Designing a small helical binder for a Fic family protein

A histidine stands out on this target's binding site, at the start of a helical stretch rich in methionines and other nonpolar residues. The target is a Fic family protein from Eubacteriales, possibly just one domain of it, and the binder is a 65-residue miniprotein.

Target sequence: MKRTEEQLDAKQILSVIEKYSLALDLLDAYDHQNMKRPEGGNTIYILSYQECRKVIDSMGYGESSDVFGNEKDDSFKGSIGAIYQTFAGQEVYPSLEEKAANLLYFITKNHSFSDGNKRIAAAIFLYFMDRNQALFLDGEKIISDHTLVALTIMIAESRPEEKEMMISVIMNCLK

Starting binder sequence: MSNYAIKIVQRFFDILQRIIEEFGFDPDDEDYKELLEVFIAFLEYLYRNYGLSREEIEEFLERLQ

Modelled complex:
């Protein structure tokens, strides 16, 4: 039986964004010392594969799918590492916005998981922004939930040659 | 003018409409307006980089009515 390809999963993605944003906000309120890192310079947080794996595992604990977050290959680790890539001694993605936009893009497009690729991409994006003290500005998220859903779906439906357009639009939404 | 750019606009518009239908937004919702801003950002990119004309943007925006 052929699976319908029309399902965008928008409500599932939104549910993850809402739940995870709430969880991050509660954790930040609980641990005030870790929450609001003052501007101490231009240091961008370096994500590890292990911490991202923990995020995914915590999401999967509540999911009904047996294959949620099961990695098909090594591309997820590659997606995380790619945002810190350098060429000729210079970062390929030097700004927070460039790293975040490419992180969302790489996780969504690389199809690293048997199930949950769009939901995981959104969650890891939110986690990355939060670890950089950049998810909330004056108590409000810097990107609305529905905007993040739309960007994630548009990335998933995009063609490879449209990458620079996707990145440019995502970055514009983070300003 | 680039037929390529118009095809991209149409595809992204269709995706946006499917999202709007799934959520059930009406035109007065702030969330609807935020999604339109995303679409406008795509239009601006295509205008600057792929030769999408003002006339084509205006024609497409009229179709959103």
């Amino acid at each position: 039986m052929k699976r319908t390809e029309e399902q965008l999963d928008a409500k599932q993605i939104l549910s993850v964004i809402e739940k995870y944003s709430l969880a991050l906000d509660l954790l930040d309120a609980y641990d005030h010392q870790n929450m609001k890192r003052p501007e101490g310079g231009n240091t961008i947080y370096i994500l590890s594969y292990q911490e991202c794996r923990k995020v995914i595992d915590s999401m999967g604990y509540g999911e009904s799918s047996d294959v949620f977050g099961n990695e098909k290959d090594d591309s997820f680790k590659g997606s995380i590492g790619a945002i810190y890539q350098t060429f000729a001694g210079q970062e390929v993605y030097p700004s927070l916005e460039e790293k975040a936009a490419n992180l969302l893009y790489f996780i969504t497009k690389n199809h690293s998981f048997s199930d949950g690729n769009k939901r995981i991409a959104a969650a890891i994006f939110l986690y990355f922004m939060d670890r950089n003290q950049a998810l909330f500005l004056d108590g409000e998220k810097i990107i609305s939930d529905h905007t993040l859903v739309a960007l994630t779906i548009m990335i998933a439906e995009s063609r490879p040659e449209e990458k620079e357009m996707m990145i440019s639009v995502i970055m514009n939404c983070l300003k | 003018m680039s037929n390529y750019a118009i095809k991209i606009v149409q595809r992204f518009f269709d995706i946006l409409q499917r999202i709007i239908e799934e959520f059930g937004f009406d035109p007065d919702d702030e969330d609807y307006k935020e999604l339109l801003e995303v679409f406008i950002a795509f239009l601006e990119y295509l205008y600057r980089n792929y030769g999408l004309s003002r006339e084509e943007i205006e024609e497409f925006l009229e179709r959103l009515q």

All structures and effects here come from computation, not experiment. Each step mutates the baseline, the best design so far. Mutated residues belong to the binder, and the residues they touch belong to the target.

Step 1. Problem: The binder takes glutamine in place of Arg11, threonine in place of both Phe23 and Leu35, and asparagine in place of Tyr45. Arg11 forms a salt bridge with target Glu162, Phe23 and Leu35 touch His146, and Tyr45 lies against Met165. Is this variant predicted to bind more strongly? Solution: No, it appears to bind far more weakly, with no reliable pose. Shrinking several anchors at once probably leaves too little to hold it.

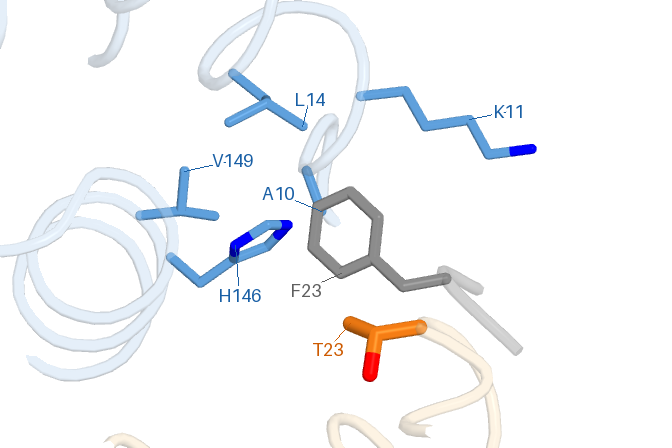
Threonine (orange, as for all new side chains) in place of Phe23 (gray, old), overlaid on the baseline pose beside target Ala10, Leu14 and His146 (blue). Only one of the repeated predictions is pictured each time, with dashes for its possible hydrogen bonds; some don't hold up in repeat predictions, and the text doesn't count them.

Step 2. Problem: Valine goes in place of Leu16, arginine in place of Asp31, tyrosine in place of Phe42 and phenylalanine in place of Leu46. The originals touch target Met154, His146, the methionine cluster (Met154, Met165, Met166) and Met165, respectively. Should the variant bind less or more avidly than the baseline? Solution: Less avidly, by prediction. Each position keeps its partners and binder Ala41 slips off Val169, which leaves the decline largely unexplained.

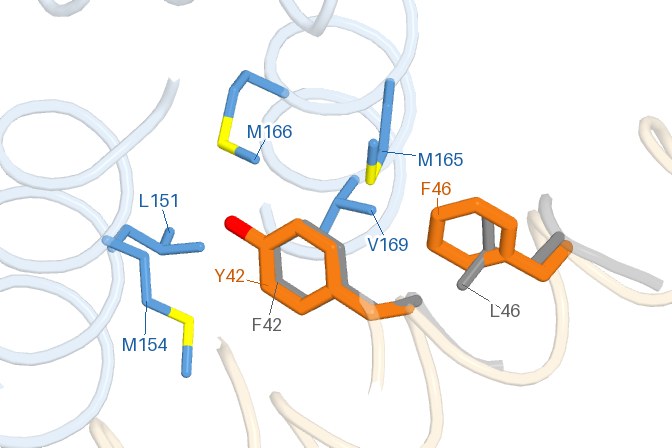
Tyrosine in place of Phe42 and phenylalanine in place of Leu46, with target Met154, Met165 and Met166.

Step 3. Problem: Leucine goes in place of Arg11, the partner of target Glu162, and arginine in place of Tyr45, which rests on Glu164, Met165 and Ser168. Does this strengthen the modelled hold? Solution: No, predicted binding gets much weaker, and the binder finds no settled position. Losing the salt bridge, the aromatic cover over Met165, or both could be responsible.

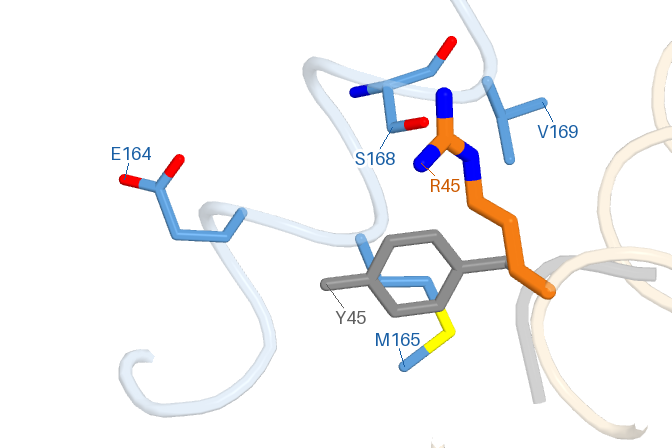
Arginine in place of Tyr45, overlaid on the baseline pose near target Glu164, Met165 and Ser168.

Step 4. Problem: Arginine goes in place of Glu22, which hydrogen-bonds to the target backbone at Ala10 and Lys11, and alanine in place of Asp31, which touches His146. What verdict would you expect for binding? Solution: Strongly unfavourable; predicted binding plunges and the pose is uncertain. Arginine cannot accept hydrogen bonds as glutamate does and may repel target Lys11, though the alanine could contribute too.

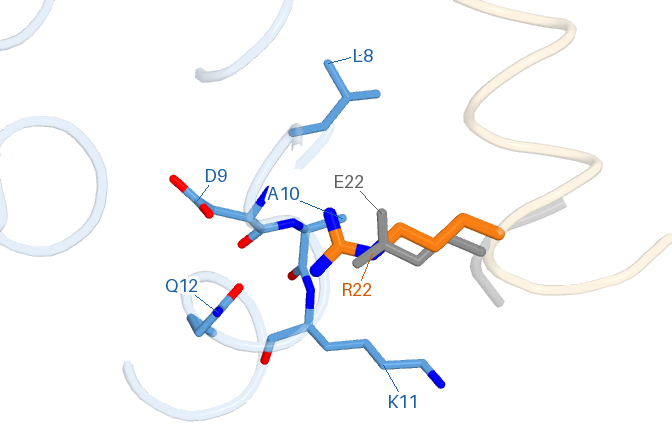
Arginine in place of Glu22, overlaid on the baseline pose near target Ala10 and Lys11.

Step 5. Problem: Tryptophan goes in place of Val38, which touches target Thr147, and tyrosine in place of Phe42, which lies on the methionine cluster and Val169. Would this variant lose grip? Solution: Yes, its predicted grip loosens. Trp38 reaches further, to Ala150, Leu151, Met154 and Cys173, but Tyr42 keeps only Val169, and binder Glu34 loses its hydrogen bond to Ser144. The two larger rings may crowd the binder's second helix out of position.

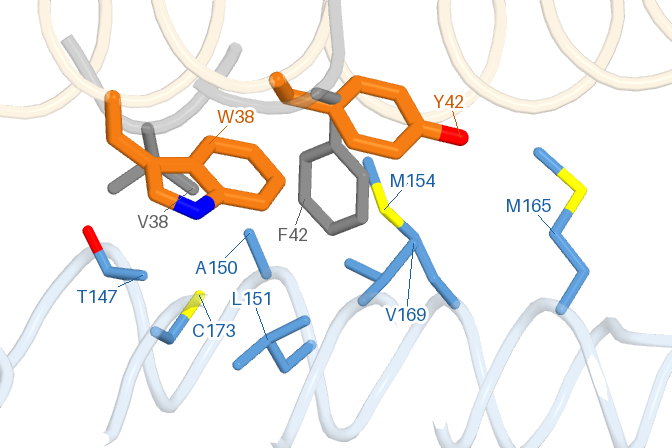
Tryptophan in place of Val38 and tyrosine in place of Phe42, with the old binder overlaid on the new pose near target Thr147, Met154 and Val169.

Step 6. Problem: Tyrosine goes in place of Phe12, which lies on target Met165 and Met166, and leucine in place of Val38, beside Thr147. Is this variant predicted to bind more strongly? Solution: Yes, it appears to, and it becomes the baseline. Tyr12 keeps both methionines, adds Met154 and hydrogen-bonds to Glu162, while Leu38 reaches Leu151 and Met154. A hydroxyl with a partner and a longer nonpolar side chain are both plausible gains, but their shares cannot be separated.

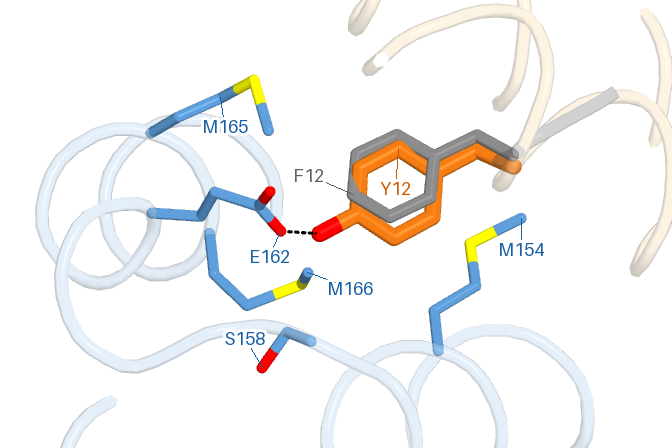
Tyrosine in place of Phe12, with target Met154, Glu162, Met165 and Met166.

Step 7. Problem: Glycine goes in place of Tyr12, valine in place of Leu16, aspartate in place of Leu38 and serine in place of Ala41. The first three touch target Met154, among others, while Ala41 grazes Val169 and Asn172. Should binding be less or more avid? Solution: Far less avid, by prediction, with no dependable pose. Stripping away the ring and setting a charge against a greasy surface probably undoes the core of the interface.

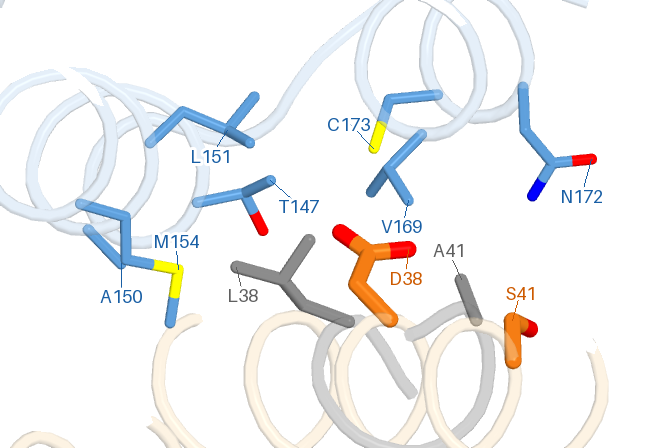
Aspartate in place of Leu38 and serine in place of Ala41, overlaid on the baseline pose near target Leu151, Met154 and Val169.

Step 8. Problem: Threonine goes in place of Ile8, which touches target Glu162 and Met165, and glutamine in place of Arg11, salt-bridged to Glu162 but close to the positive Arg159. Does this strengthen the hold? Solution: No, predicted binding gets weaker. Thr8 retains only Met165, and Gln11 hydrogen-bonds to the backbone of Glu157. The salt bridge may be worth more than relief from the like charge, although the smaller Thr8 could also matter.

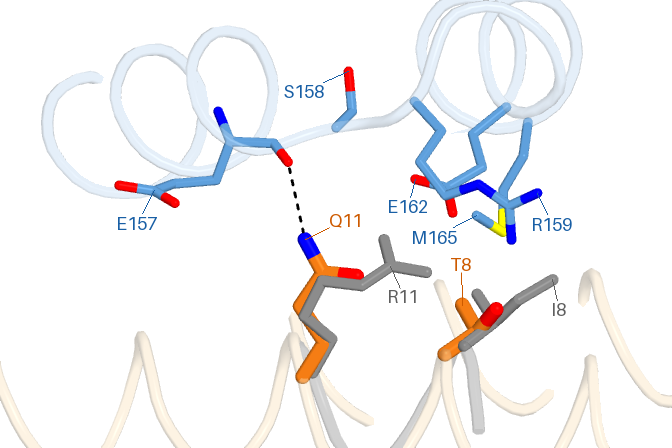
Glutamine in place of Arg11 and threonine in place of Ile8, with target Glu157, Arg159, Glu162 and Met165.

Step 9. Problem: Valine goes in place of Leu16, on target Met154, and isoleucine in place of Phe23, which spans Ala10, Lys11, Leu14 and His146. What is your verdict? Solution: Unfavourable; predicted binding goes down. Val16 hardly reaches Met154, and Ile23 lets go of Lys11. Both remain nonpolar, so reach and shape are the likely shortcomings.

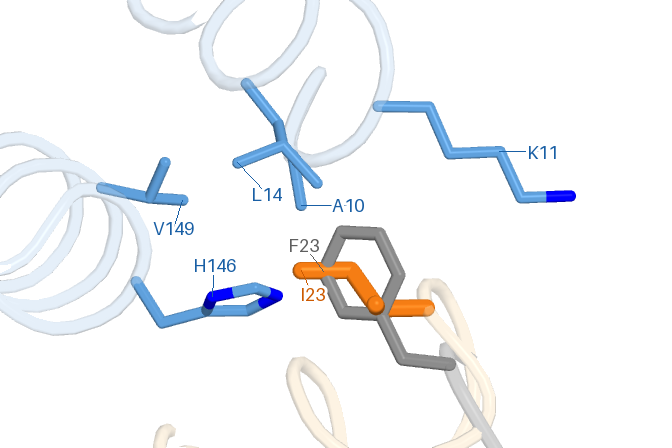
Isoleucine in place of Phe23, with target Ala10, Lys11, Leu14 and His146.

Step 10. Problem: The only mutation is histidine in place of Leu38, which nestles against target Leu151 and Met154. Would the variant lose grip? Solution: Yes, its modelled grip loosens sharply. His38 meets Thr147 and Cys173 instead, and binder Tyr12, Leu35 and Phe42 each lose a partner. A polar ring seems poorly suited to this nonpolar patch and appears to unsettle the packing around it.

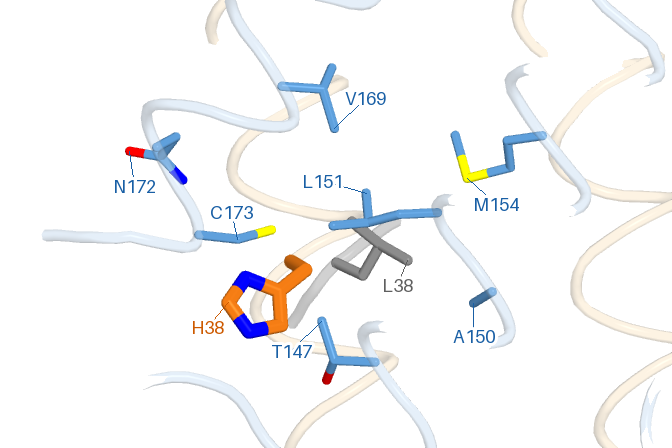
Histidine in place of Leu38, with target Thr147, Leu151, Met154 and Cys173.

Step 11. Problem: Proline goes in place of Glu22, which in this baseline lies against target Gln7 and Lys11. Is the variant predicted to bind more strongly? Solution: No, it appears to bind more weakly. Pro22 keeps only Gln7, and neighbouring binder Phe23 loses Ala10 and Lys11. Proline removes a negative charge near the lysine and may also distort the binder's first helix.

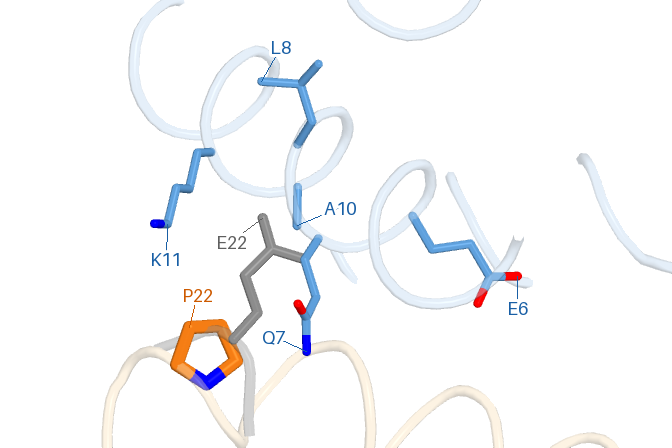
Proline in place of Glu22, with target Gln7, Ala10 and Lys11.

Step 12. Problem: Arginine goes in place of Tyr4, glutamine in place of Leu16, tyrosine in place of Glu22 and leucine in place of Glu34. In order, the originals brush target Glu161, touch Met154, touch Gln7 and Lys11, and hydrogen-bond to Ser144. Should binding be less or more avid? Solution: Much less avid, by prediction. Arg4 and Tyr22 keep the same neighbours, but Gln16 scarcely meets Met154 and Leu34 cannot make the hydrogen bond. A polar group facing methionine and the loss of both glutamates are plausible causes.

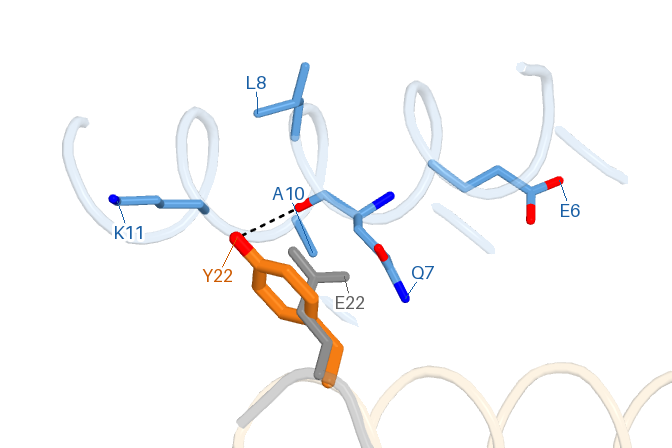
Tyrosine in place of Glu22, with target Gln7 and Lys11.

Step 13. Problem: Proline goes in place of Asp31, which touches and hydrogen-bonds to target His146. Does this strengthen the hold? Solution: Yes, predicted binding strengthens, and the variant becomes the baseline. Pro31 lies against His146 without the hydrogen bond, while binder Arg18 and Glu34 gain packing on Leu8 and Ser144. Proline often suits the first turn of a helix, so it may steady the second helix here.

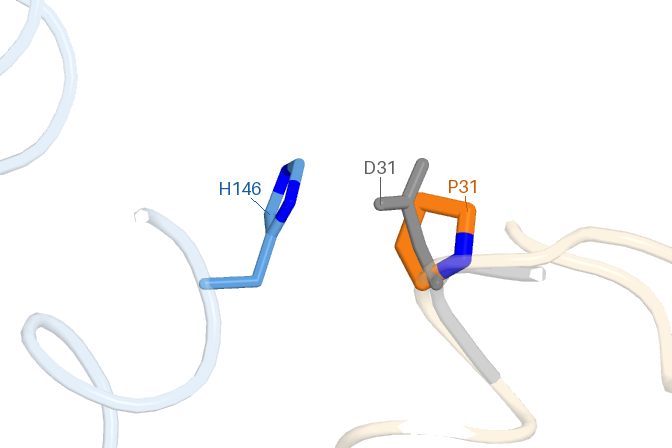
Proline in place of Asp31, with target His146.

Step 14. Problem: Leucine goes in place of both Ile15 and Ala41, isoleucine in place of Leu38 and valine in place of Phe42. Ile15, Leu38 and Phe42 all touch target Met154, among others, while Ala41 only skims Val169 and Asn172. What is your verdict? Solution: Favourable; predicted binding goes up, and all four mutations join the baseline. Leu15 adds Ile153, Ile38 keeps the same partners, Leu41 settles onto Val169 and Asn172, and Val42 retains only Met165. Redistributing nonpolar bulk probably improves the fit, though no single mutation can take the credit.

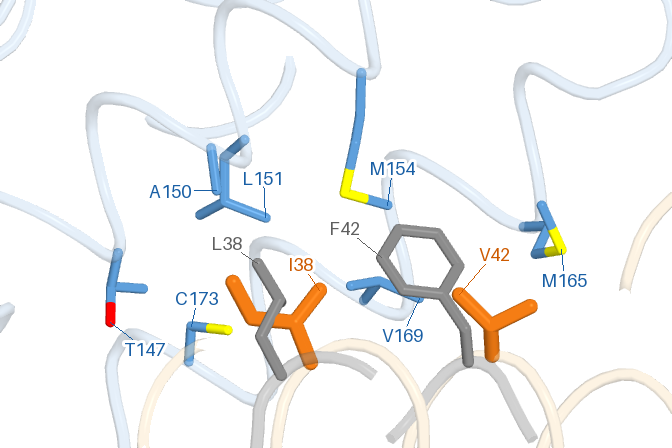
Isoleucine in place of Leu38 and valine in place of Phe42, with target Leu151, Met154 and Met165.

Step 15. Problem: Alanine goes in place of Glu22, now hydrogen-bonded to the backbone of target Ala10 and touching Lys11, and arginine in place of Glu44, which has no lasting target contact. Would the variant lose grip? Solution: Yes, its predicted grip loosens greatly, and no convincing pose emerges. Losing Glu22's interactions is the likelier cause, but the charge reversal at position 44 cannot be excluded.

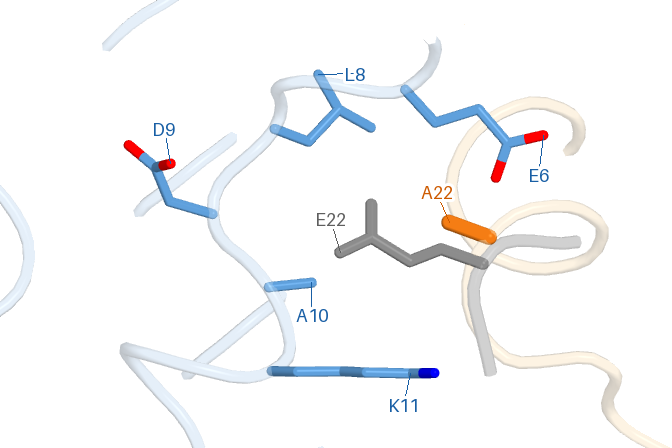
Alanine in place of Glu22, overlaid on the baseline pose near target Ala10 and Lys11.

Step 16. Problem: Leucine goes in place of Phe25 and lysine in place of Pro31, both of which rest on target His146. Is this variant predicted to bind more strongly? Solution: No, it appears comparable, and the baseline stays. Lys31 still touches His146, Leu25 hardly does, and binder Leu35 loses His146 and Ala150. The contacts do not explain why this costs so little, but proline is evidently not the only workable choice.

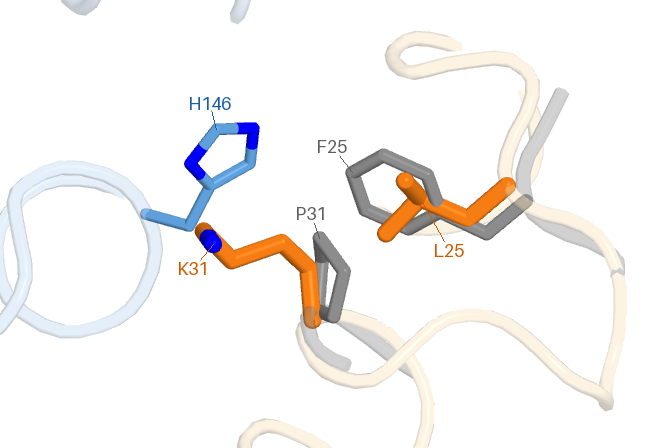
Lysine in place of Pro31 and leucine in place of Phe25, with target His146.

Step 17. Problem: Threonine goes in place of Tyr12, leucine in place of Ile19, valine in place of Glu22 and tryptophan in place of Leu35. In order, the originals engage the target's methionines and Glu162, Ala150 and Ile153, Ala10 and Lys11, and His146 and Ala150. Should binding be less or more avid? Solution: Less avid, by prediction. Thr12 merely grazes Met154, Leu19 loses Ile153, and Val22 gives up the backbone hydrogen bond. Trp35 gains one to the backbone of His146, apparently too little to compensate.

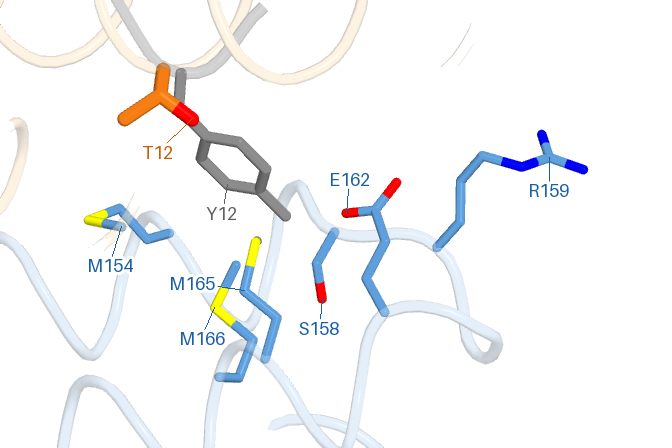
Threonine in place of Tyr12, with target Met154, Glu162, Met165 and Met166.

Step 18. Problem: Glycine goes in place of Met1, which makes no consistent target contact, and lysine in place of Arg18, which touches target Leu8. Does this strengthen the hold? Solution: No, predicted binding stays roughly where it was, and the baseline stands. Gly1 is likewise unengaged, while Lys18 leaves Leu8 and sits near the like-charged Arg3. Both positions seem peripheral.

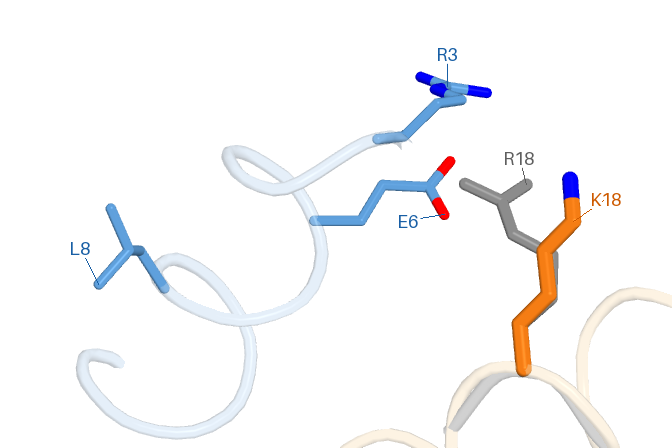
Lysine in place of Arg18, with target Arg3, Glu6 and Leu8.

The best design is the one from step 14, which carries Tyr12, Leu15, Pro31, Ile38, Leu41 and Val42. It is predicted to bind far better than the starting binder, with a confidently modelled interface.

Final binder sequence: MSNYAIKIVQRYFDLLQRIIEEFGFDPDDEPYKELLEIFILVLEYLYRNYGLSREEIEEFLERLQ

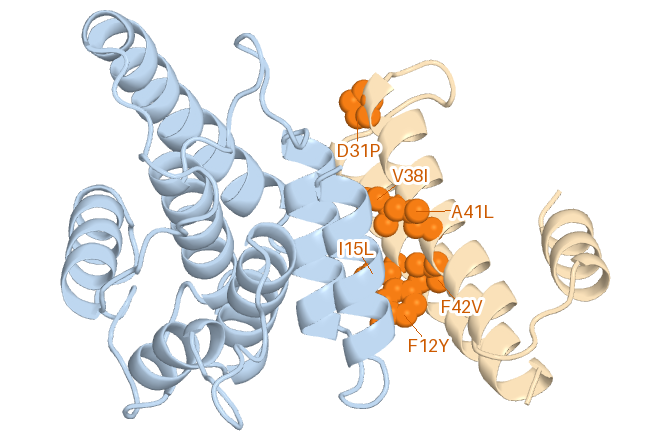
The final complex, with the target pale blue, the binder pale orange and side chains that differ from the start as orange spheres.

The predictions favour a binder that covers the target's nonpolar surface, from Ala150 through Met154 to Met165 and Val169, with well-fitted side chains. That means tyrosine at binder position 12, able to hydrogen-bond to target Glu162, and aliphatic residues at 15, 16, 19, 38, 41 and 42. Around this core, they favour binder Arg11 paired with target Glu162, Glu22 and Phe23 by Ala10 and Lys11, Tyr45 over Met165, and Leu35 and Pro31 against His146, though position 31 allows some latitude.

They disfavour polar or charged residues at binder position 38 and proline at 22. Less certainly, since these mutations come in groups, they argue against any other replacement of Glu22, removing Arg11, shrinking positions 12, 16 or 23, and placing tyrosine at 42.